Side-chain swaps in a nanobody against a bacterial plasmid stabilization system protein

The target is a bacterial plasmid stabilization system protein: MPRIVQRVAARDDLIEHFVYLAENAGLDVAERFLANAEISFNALGEQPMLGVALALRHPELIGLRKWRVKDFDNYLIFYQPRLDCVSIVRVLHGAQDWLRVLET

The starting nanobody, numbered sequentially along its chain: QLQLVESGGGLVQAGGSLRLSCTASGRAYSMGWFRQGPGKEREFVARIIVPFGYTYYADSVKGRFTISRDNAKNTLYLQMNSLKSEDTAVYYCAASKKIVGDDPEKYGSWGKGTRVTVSS

The two are predicted to dock like this:
């Protein structure tokens, strides 16, 4: 099974979303978000091509794909399949300008 | 306020290893190790963000110390390898029910500390 590797920015994203959900929706919701994100990462590790290819031109974003966090439809996982792992690049909310965030 | 009990301190020769433990009475989202050497302020050593398992280290201990946690036992560990005389300190376990960083003032719960002495 390919290894899941989270980039620093994706770790920071997950922390930010956890804190937001804990403060605004409750601790139970925040913990469910984290559990479902992990389930989603594991699914991508088993089937890296599940997500939609984005075909972005930025060199650092070549091969980038997009997938939803299980049961959290507004949270998007941006990831790159690699030879021996799946790299989780960012986890962003669908309402934010995520294309701009990805290209900065 | 969480109750935190440290153990595993002692006297060790330079280059040696020690493993510290800290048992917590309840769940925390941030846990860490701080230390205070003679005549010095308490300083950050290592921390973990419990729900994520993300670990962070002071530059002075990177590559030598490893923080970890046993969720079932609610126990925090610090594996200290390649010990140096400057690692001599009282080591404190700290915890917060919020996600916090390296600042000791953000931690609301503290153990009594365990002494580590590294002889040359």

Every structure and outcome here is computed, so nothing said about binding rests on measurement.

1. Problem: The binder's Phe52, in its second binding loop (CDR2), lies against the target's helical residues Leu14, Ile15, Phe18 and Leu34. What does p.Phe52Leu do? Solution: It is expected to reduce affinity, so the starting design remains the incumbent, the best so far. The mutant has no reliable placement on the target. Leucine may be too small to cover this hydrophobic patch.

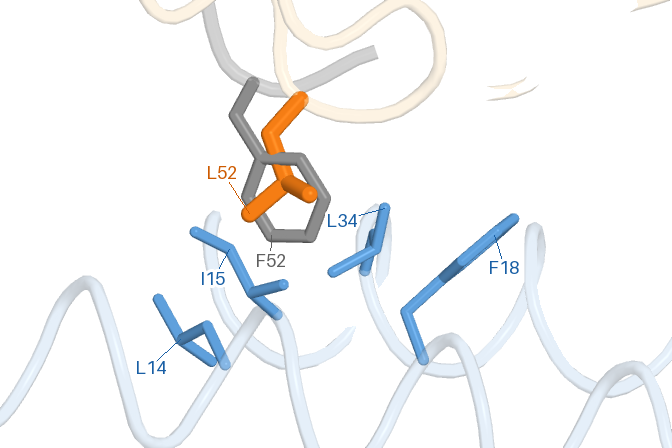
The p.Phe52Leu swap, old side chain gray and new orange, with target Leu14, Ile15, Phe18 and Leu34 in blue. Here and below, any dashes link polar atoms that lie close in one sampled model; the text counts only contacts that most of the models share.

2. Problem: Binder Ile49, also in CDR2, rests on target Ile15. How does p.Ile49Leu fare? Solution: The mutant is superior by the score and becomes the incumbent. Leu49 still meets Ile15, while binder Ile99 shifts from target Ile15 to Val19. The different branching may let neighbouring side chains settle more comfortably along the helix.

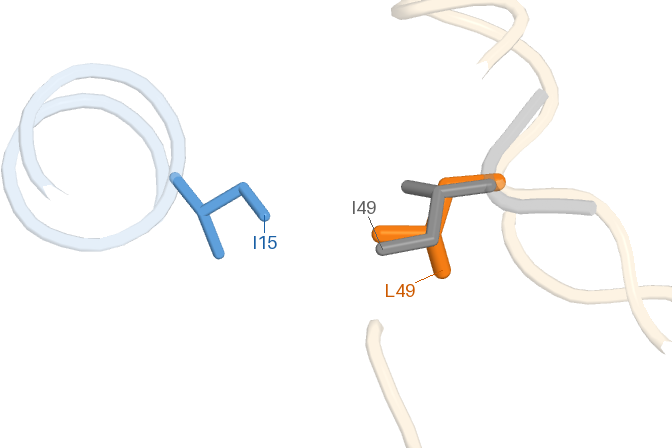
The p.Ile49Leu swap beside target Ile15.

3. Problem: In the binder's CDR3, neither Val100 nor Gly101 touches the target consistently. What follows from p.Val100Ile with p.Gly101Arg? Solution: The pair is expected to enhance affinity, and both swaps are kept. Ile100 still lacks a regular partner, but Arg101 forms a salt bridge with target Asp12 and leans on Ile15. Binder Tyr29 and Ile99 gain packing against target Glu31 and Phe18, respectively. Arginine's reach and charge plausibly help, though neither swap is tested alone.

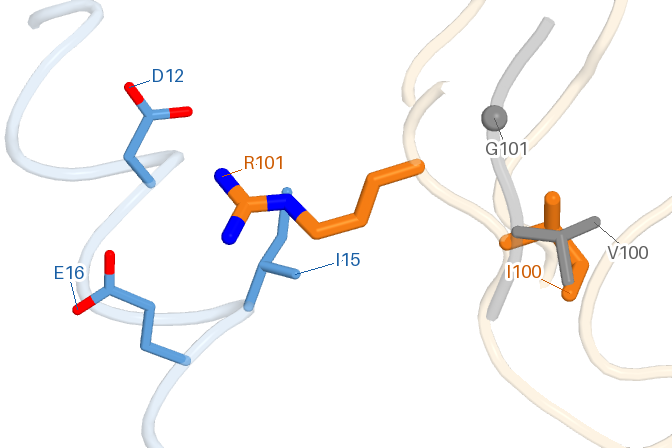
The p.Val100Ile and p.Gly101Arg swaps with target Asp12, Ile15 and Glu16.

4. Problem: Binder Tyr54, in CDR2, hydrogen-bonds to Gln6 on a target strand and lies against helical Arg11 and Ile15. What if p.Tyr54Phe removes its hydroxyl? Solution: Predicted affinity is essentially unchanged, and the incumbent stays. Phe54 loses the hydrogen bond but still meets Arg11 and Ile15, suggesting that the ring matters more than the hydroxyl.

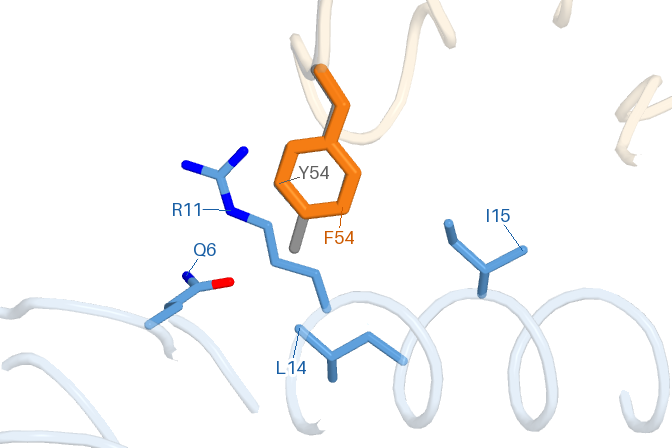
The p.Tyr54Phe swap with target Gln6, Arg11, Leu14 and Ile15.

5. Problem: Binder Phe52 covers the hydrophobic patch, and Arg101 engages target Asp12 and Ile15. What do p.Phe52Tyr and p.Arg101His do together? Solution: By the score, the mutant is far inferior to the incumbent, and no dependable binding arrangement emerges. Tyrosine may bury a polar hydroxyl, and the shorter, mostly neutral histidine may lose the salt bridge. Either could be responsible.

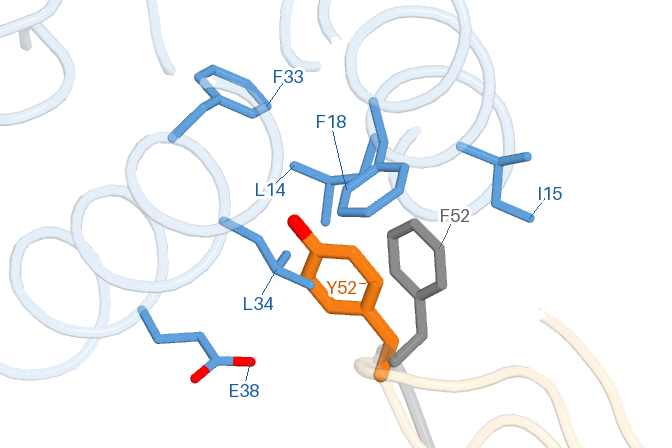
The p.Phe52Tyr swap overlaid on the earlier design's pose, with target Leu14, Ile15, Phe18 and Leu34.

6. Problem: Binder Ile99 contacts target Phe18 and Val19, while Arg101 reaches Asp12 and Ile15. How does p.Ile99Phe with p.Arg101His compare? Solution: These swaps are expected to reduce affinity sharply and are dropped. The mutant's position is uncertain. A rigid ring might crowd the helix, but its effect cannot be separated from the histidine's.

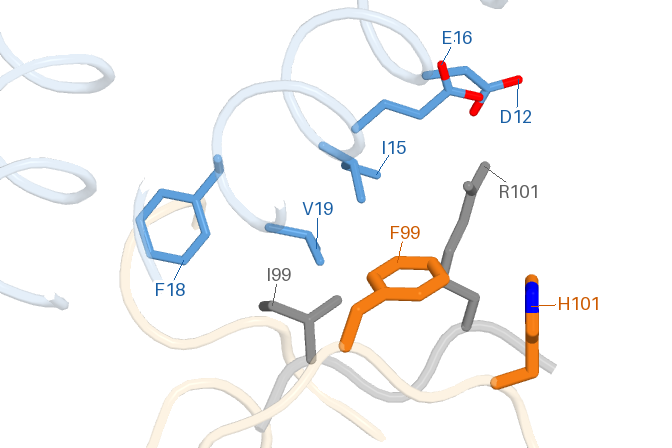
The p.Ile99Phe and p.Arg101His swaps with target Asp12, Ile15, Phe18 and Val19.

7. Problem: Binder Tyr56, on the flank of CDR2, only grazes target Ile15. What comes of p.Tyr56Pro? Solution: The mutant is far inferior by the score and is set aside. It cannot be placed with confidence. Losing so faint a contact explains little; more likely, proline distorts the backbone that supports the loop.

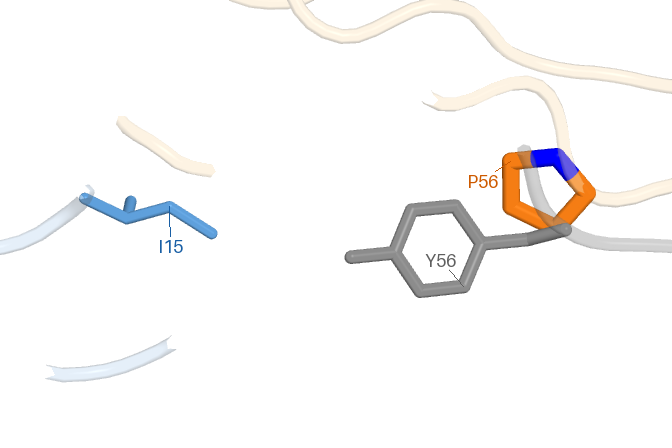
The p.Tyr56Pro swap with target Ile15.

8. Problem: Binder Tyr29, in CDR1, touches target Phe18, Leu27 and Glu31, hydrogen-bonding to the last, and Leu49 meets target Ile15. What about p.Tyr29Glu with p.Leu49Tyr? Solution: The pair is expected to reduce affinity greatly, so the incumbent stands. The modelled complex is too uncertain to read. Glutamate may repel Glu31, tyrosine may crowd Ile15, or both.

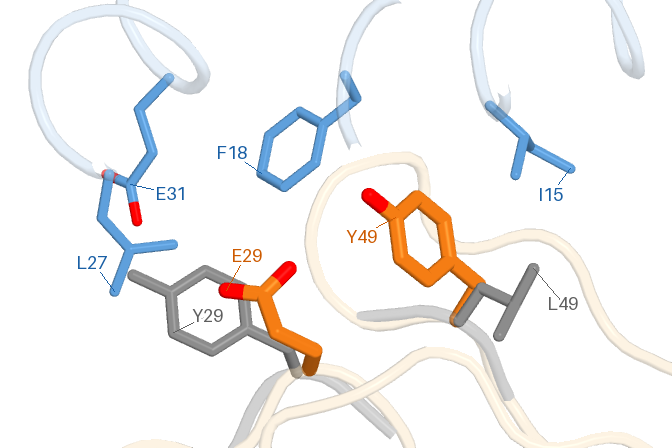
The p.Tyr29Glu and p.Leu49Tyr swaps overlaid on the earlier design's pose, with target Ile15, Phe18, Leu27 and Glu31.

9. Problem: With binder Tyr29 still against target Phe18, Leu27 and Glu31, what does p.Tyr29Leu do? Solution: It is expected to enhance affinity and joins the incumbent. Leu29 merely brushes Phe18 and Leu27, and the hydrogen bond is gone. These contacts do not explain the gain.

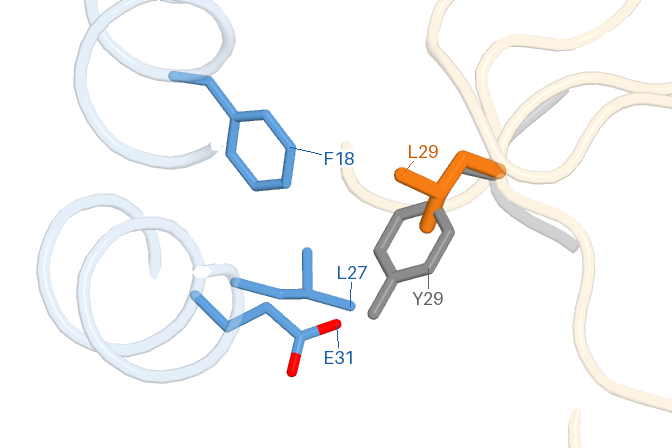
The p.Tyr29Leu swap with target Phe18, Leu27 and Glu31.

10. Problem: Binder Pro51, in CDR2, sits against target Phe18, and Arg101 now has only target Ile15 as a steady partner. How do p.Pro51Val and p.Arg101Gly fare? Solution: The mutant is far inferior by the score, and neither swap is kept. Its placement is unreliable. Both swaps could loosen their loops, and glycine has no side chain to offer Ile15.

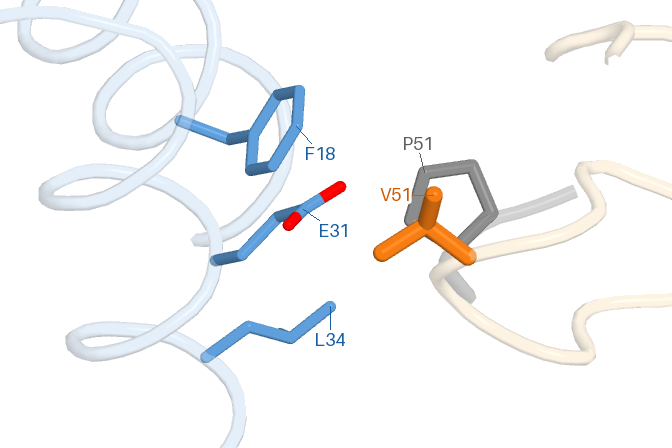
The p.Pro51Val swap with target Phe18, Glu31 and Leu34.

11. Problem: At those same contacts with target Phe18 and Ile15, what happens with p.Pro51Ala and p.Arg101Gly? Solution: A large reduction in affinity is expected, leaving the incumbent in place. Ala51 only skims target Leu34, and Gly101 makes no lasting contact. Lost packing at either site may contribute.

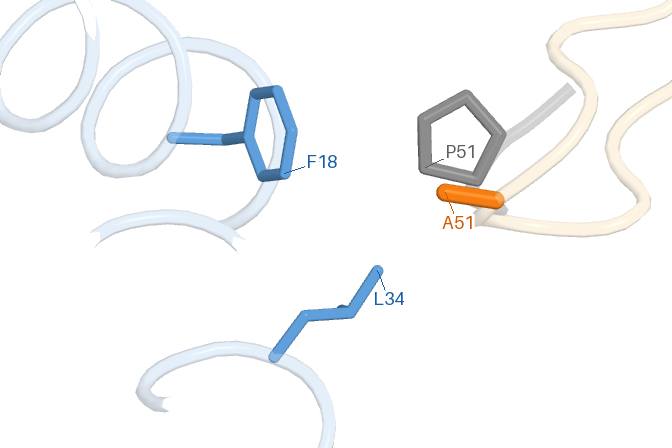
The p.Pro51Ala swap with target Phe18 and Leu34.

12. Problem: What if p.Pro51Val alone replaces the binder proline facing target Phe18? Solution: This mutant is far inferior by the score and is discarded. Val51 touches both Phe18 and Leu34 of the target, so lost contact is no explanation. Proline's constrained backbone may be what holds the loop in shape.

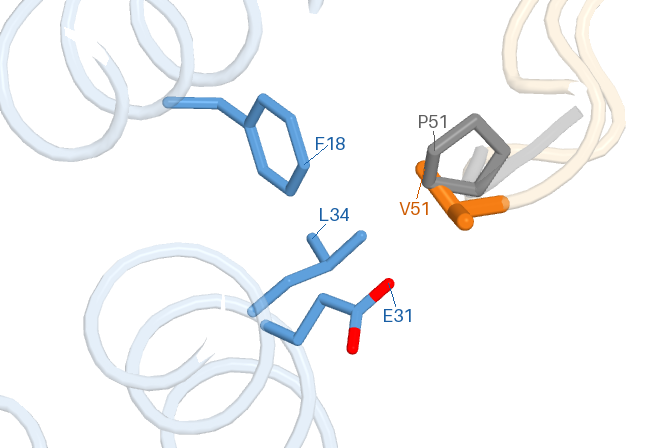
The p.Pro51Val swap alone, with target Phe18, Glu31 and Leu34.

13. Problem: Binder Phe52 still covers target Leu14, Ile15, Phe18 and Leu34. How does p.Phe52Leu behave in the present incumbent? Solution: It is expected to reduce affinity steeply, and Phe52 stays. Again no trustworthy complex emerges, suggesting that gains elsewhere cannot replace the broad aromatic ring.

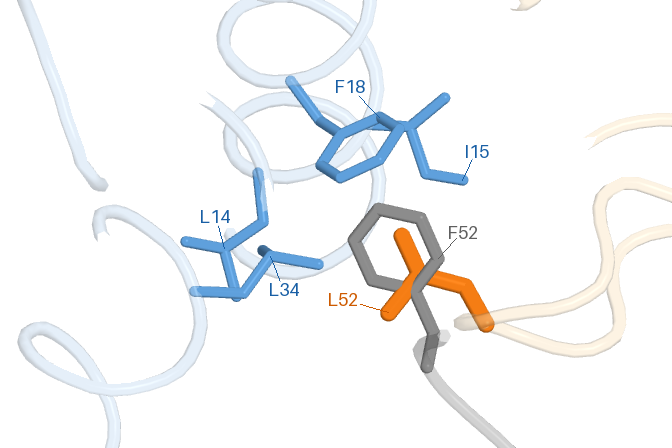
The p.Phe52Leu swap among target Leu14, Ile15, Phe18 and Leu34.

14. Problem: Binder Tyr54 spans target Gln6, Arg11 and Ile15. What is the effect of p.Tyr54Ile? Solution: The incumbent holds, as the mutant is far inferior by the score. Its contacts cannot be assigned reliably. Since phenylalanine is tolerated here, the site probably needs a flat ring as well as hydrophobicity.

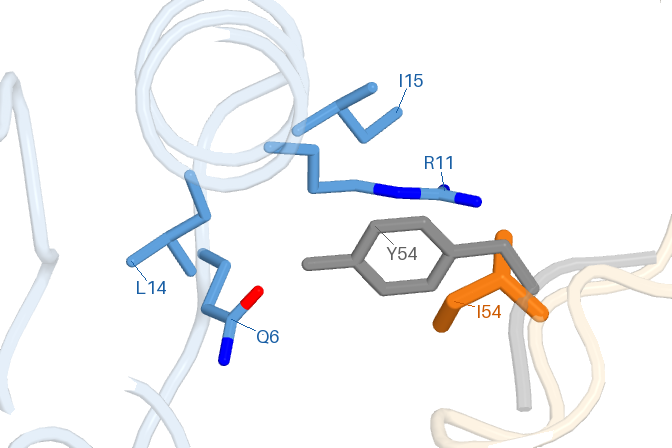
The p.Tyr54Ile swap overlaid on the earlier design's pose, with target Gln6, Arg11, Leu14 and Ile15.

15. Problem: Binder Arg27, in CDR1, forms a salt bridge with target Glu31, while Tyr54 meets Gln6, Arg11 and Ile15. What do p.Arg27Lys and p.Tyr54Arg bring? Solution: They are expected to reduce affinity greatly and are not adopted. No clear binding mode appears. Lysine keeps the charge with less reach, and Arg54 would put a positive charge beside target Arg11 in place of a ring; either may matter.

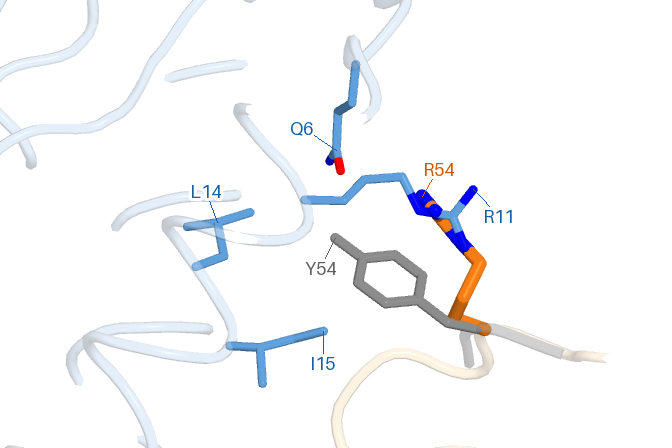
The p.Tyr54Arg swap overlaid on the earlier design's pose, with target Gln6, Arg11, Leu14 and Ile15.

16. Problem: Binder Pro51 rests on target Phe18. How does the longer side chain of p.Pro51Met compare? Solution: By the score it is far inferior, and proline remains. Met51 meets target Glu31 instead of Phe18. As with valine, the loop may miss proline's rigidity.

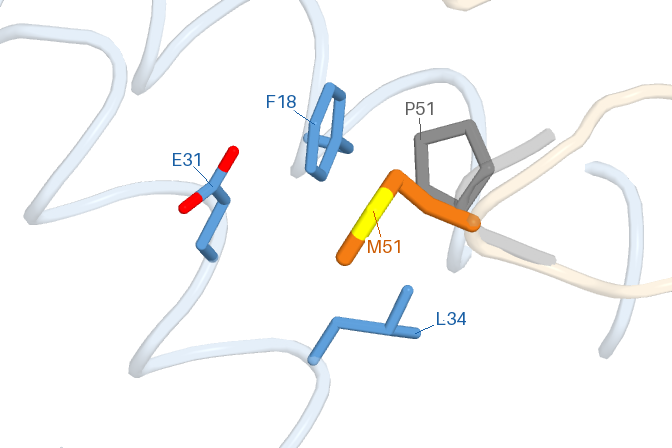
The p.Pro51Met swap with target Phe18, Glu31 and Leu34.

17. Problem: Binder Pro51 touches target Phe18, and Tyr54 touches Gln6, Arg11 and Ile15. What results from p.Pro51Leu with p.Tyr54Ser? Solution: The pair is expected to reduce affinity sharply and is dropped. The mutant finds no convincing position. Losing the proline, the aromatic ring or both would fit the earlier single swaps.

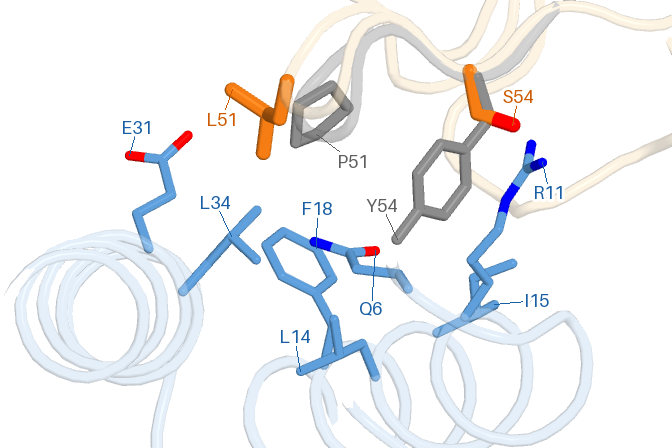
The p.Pro51Leu and p.Tyr54Ser swaps overlaid on the earlier design's pose, with target Gln6, Arg11, Ile15 and Phe18.

The best design is mutant 9, which carries p.Tyr29Leu, p.Ile49Leu, p.Val100Ile and p.Gly101Arg. It is far superior to the start by the score, with a confidently predicted interface: QLQLVESGGGLVQAGGSLRLSCTASGRALSMGWFRQGPGKEREFVARILVPFGYTYYADSVKGRFTISRDNAKNTLYLQMNSLKSEDTAVYYCAASKKIIRDDPEKYGSWGKGTRVTVSS

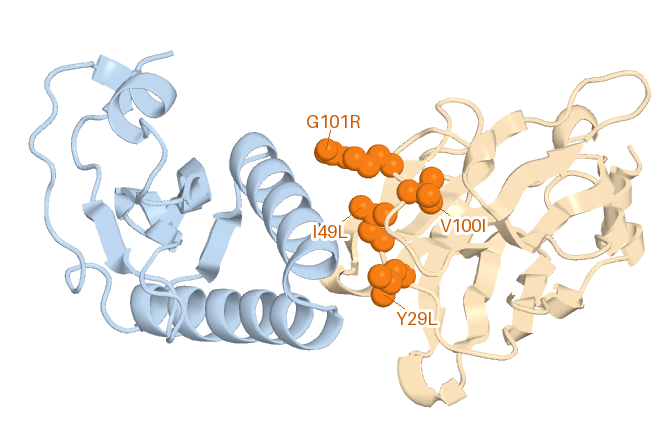
The final complex, target pale blue and binder pale orange, with side chains that differ from the start as orange spheres.

The predictions favor a binder that covers the target's hydrophobic helical surface around Ile15 and Phe18. CDR2 carries much of the interface: Phe52 spans the patch, rigid Pro51 sits beside it, leucine suits position 49, and position 54 needs an aromatic ring, with the hydroxyl optional. Around this core, binder Ile99 meets target Phe18 and Val19, and Arg27 pairs with target Glu31, though neither is tested alone. Binder Arg101, which reaches target Ile15, is favored together with Ile100, and leucine is preferred to tyrosine at 29 despite lighter contact.

The predictions argue against replacing the binder's Pro51, trading its rings at 52 or 54 for aliphatic side chains, or putting proline at 56. Tyr52, Tyr49, Phe99, Glu29, Lys27, Arg54, Ser54 and histidine or glycine at 101 also deserve caution, although they fare poorly only as part of paired swaps.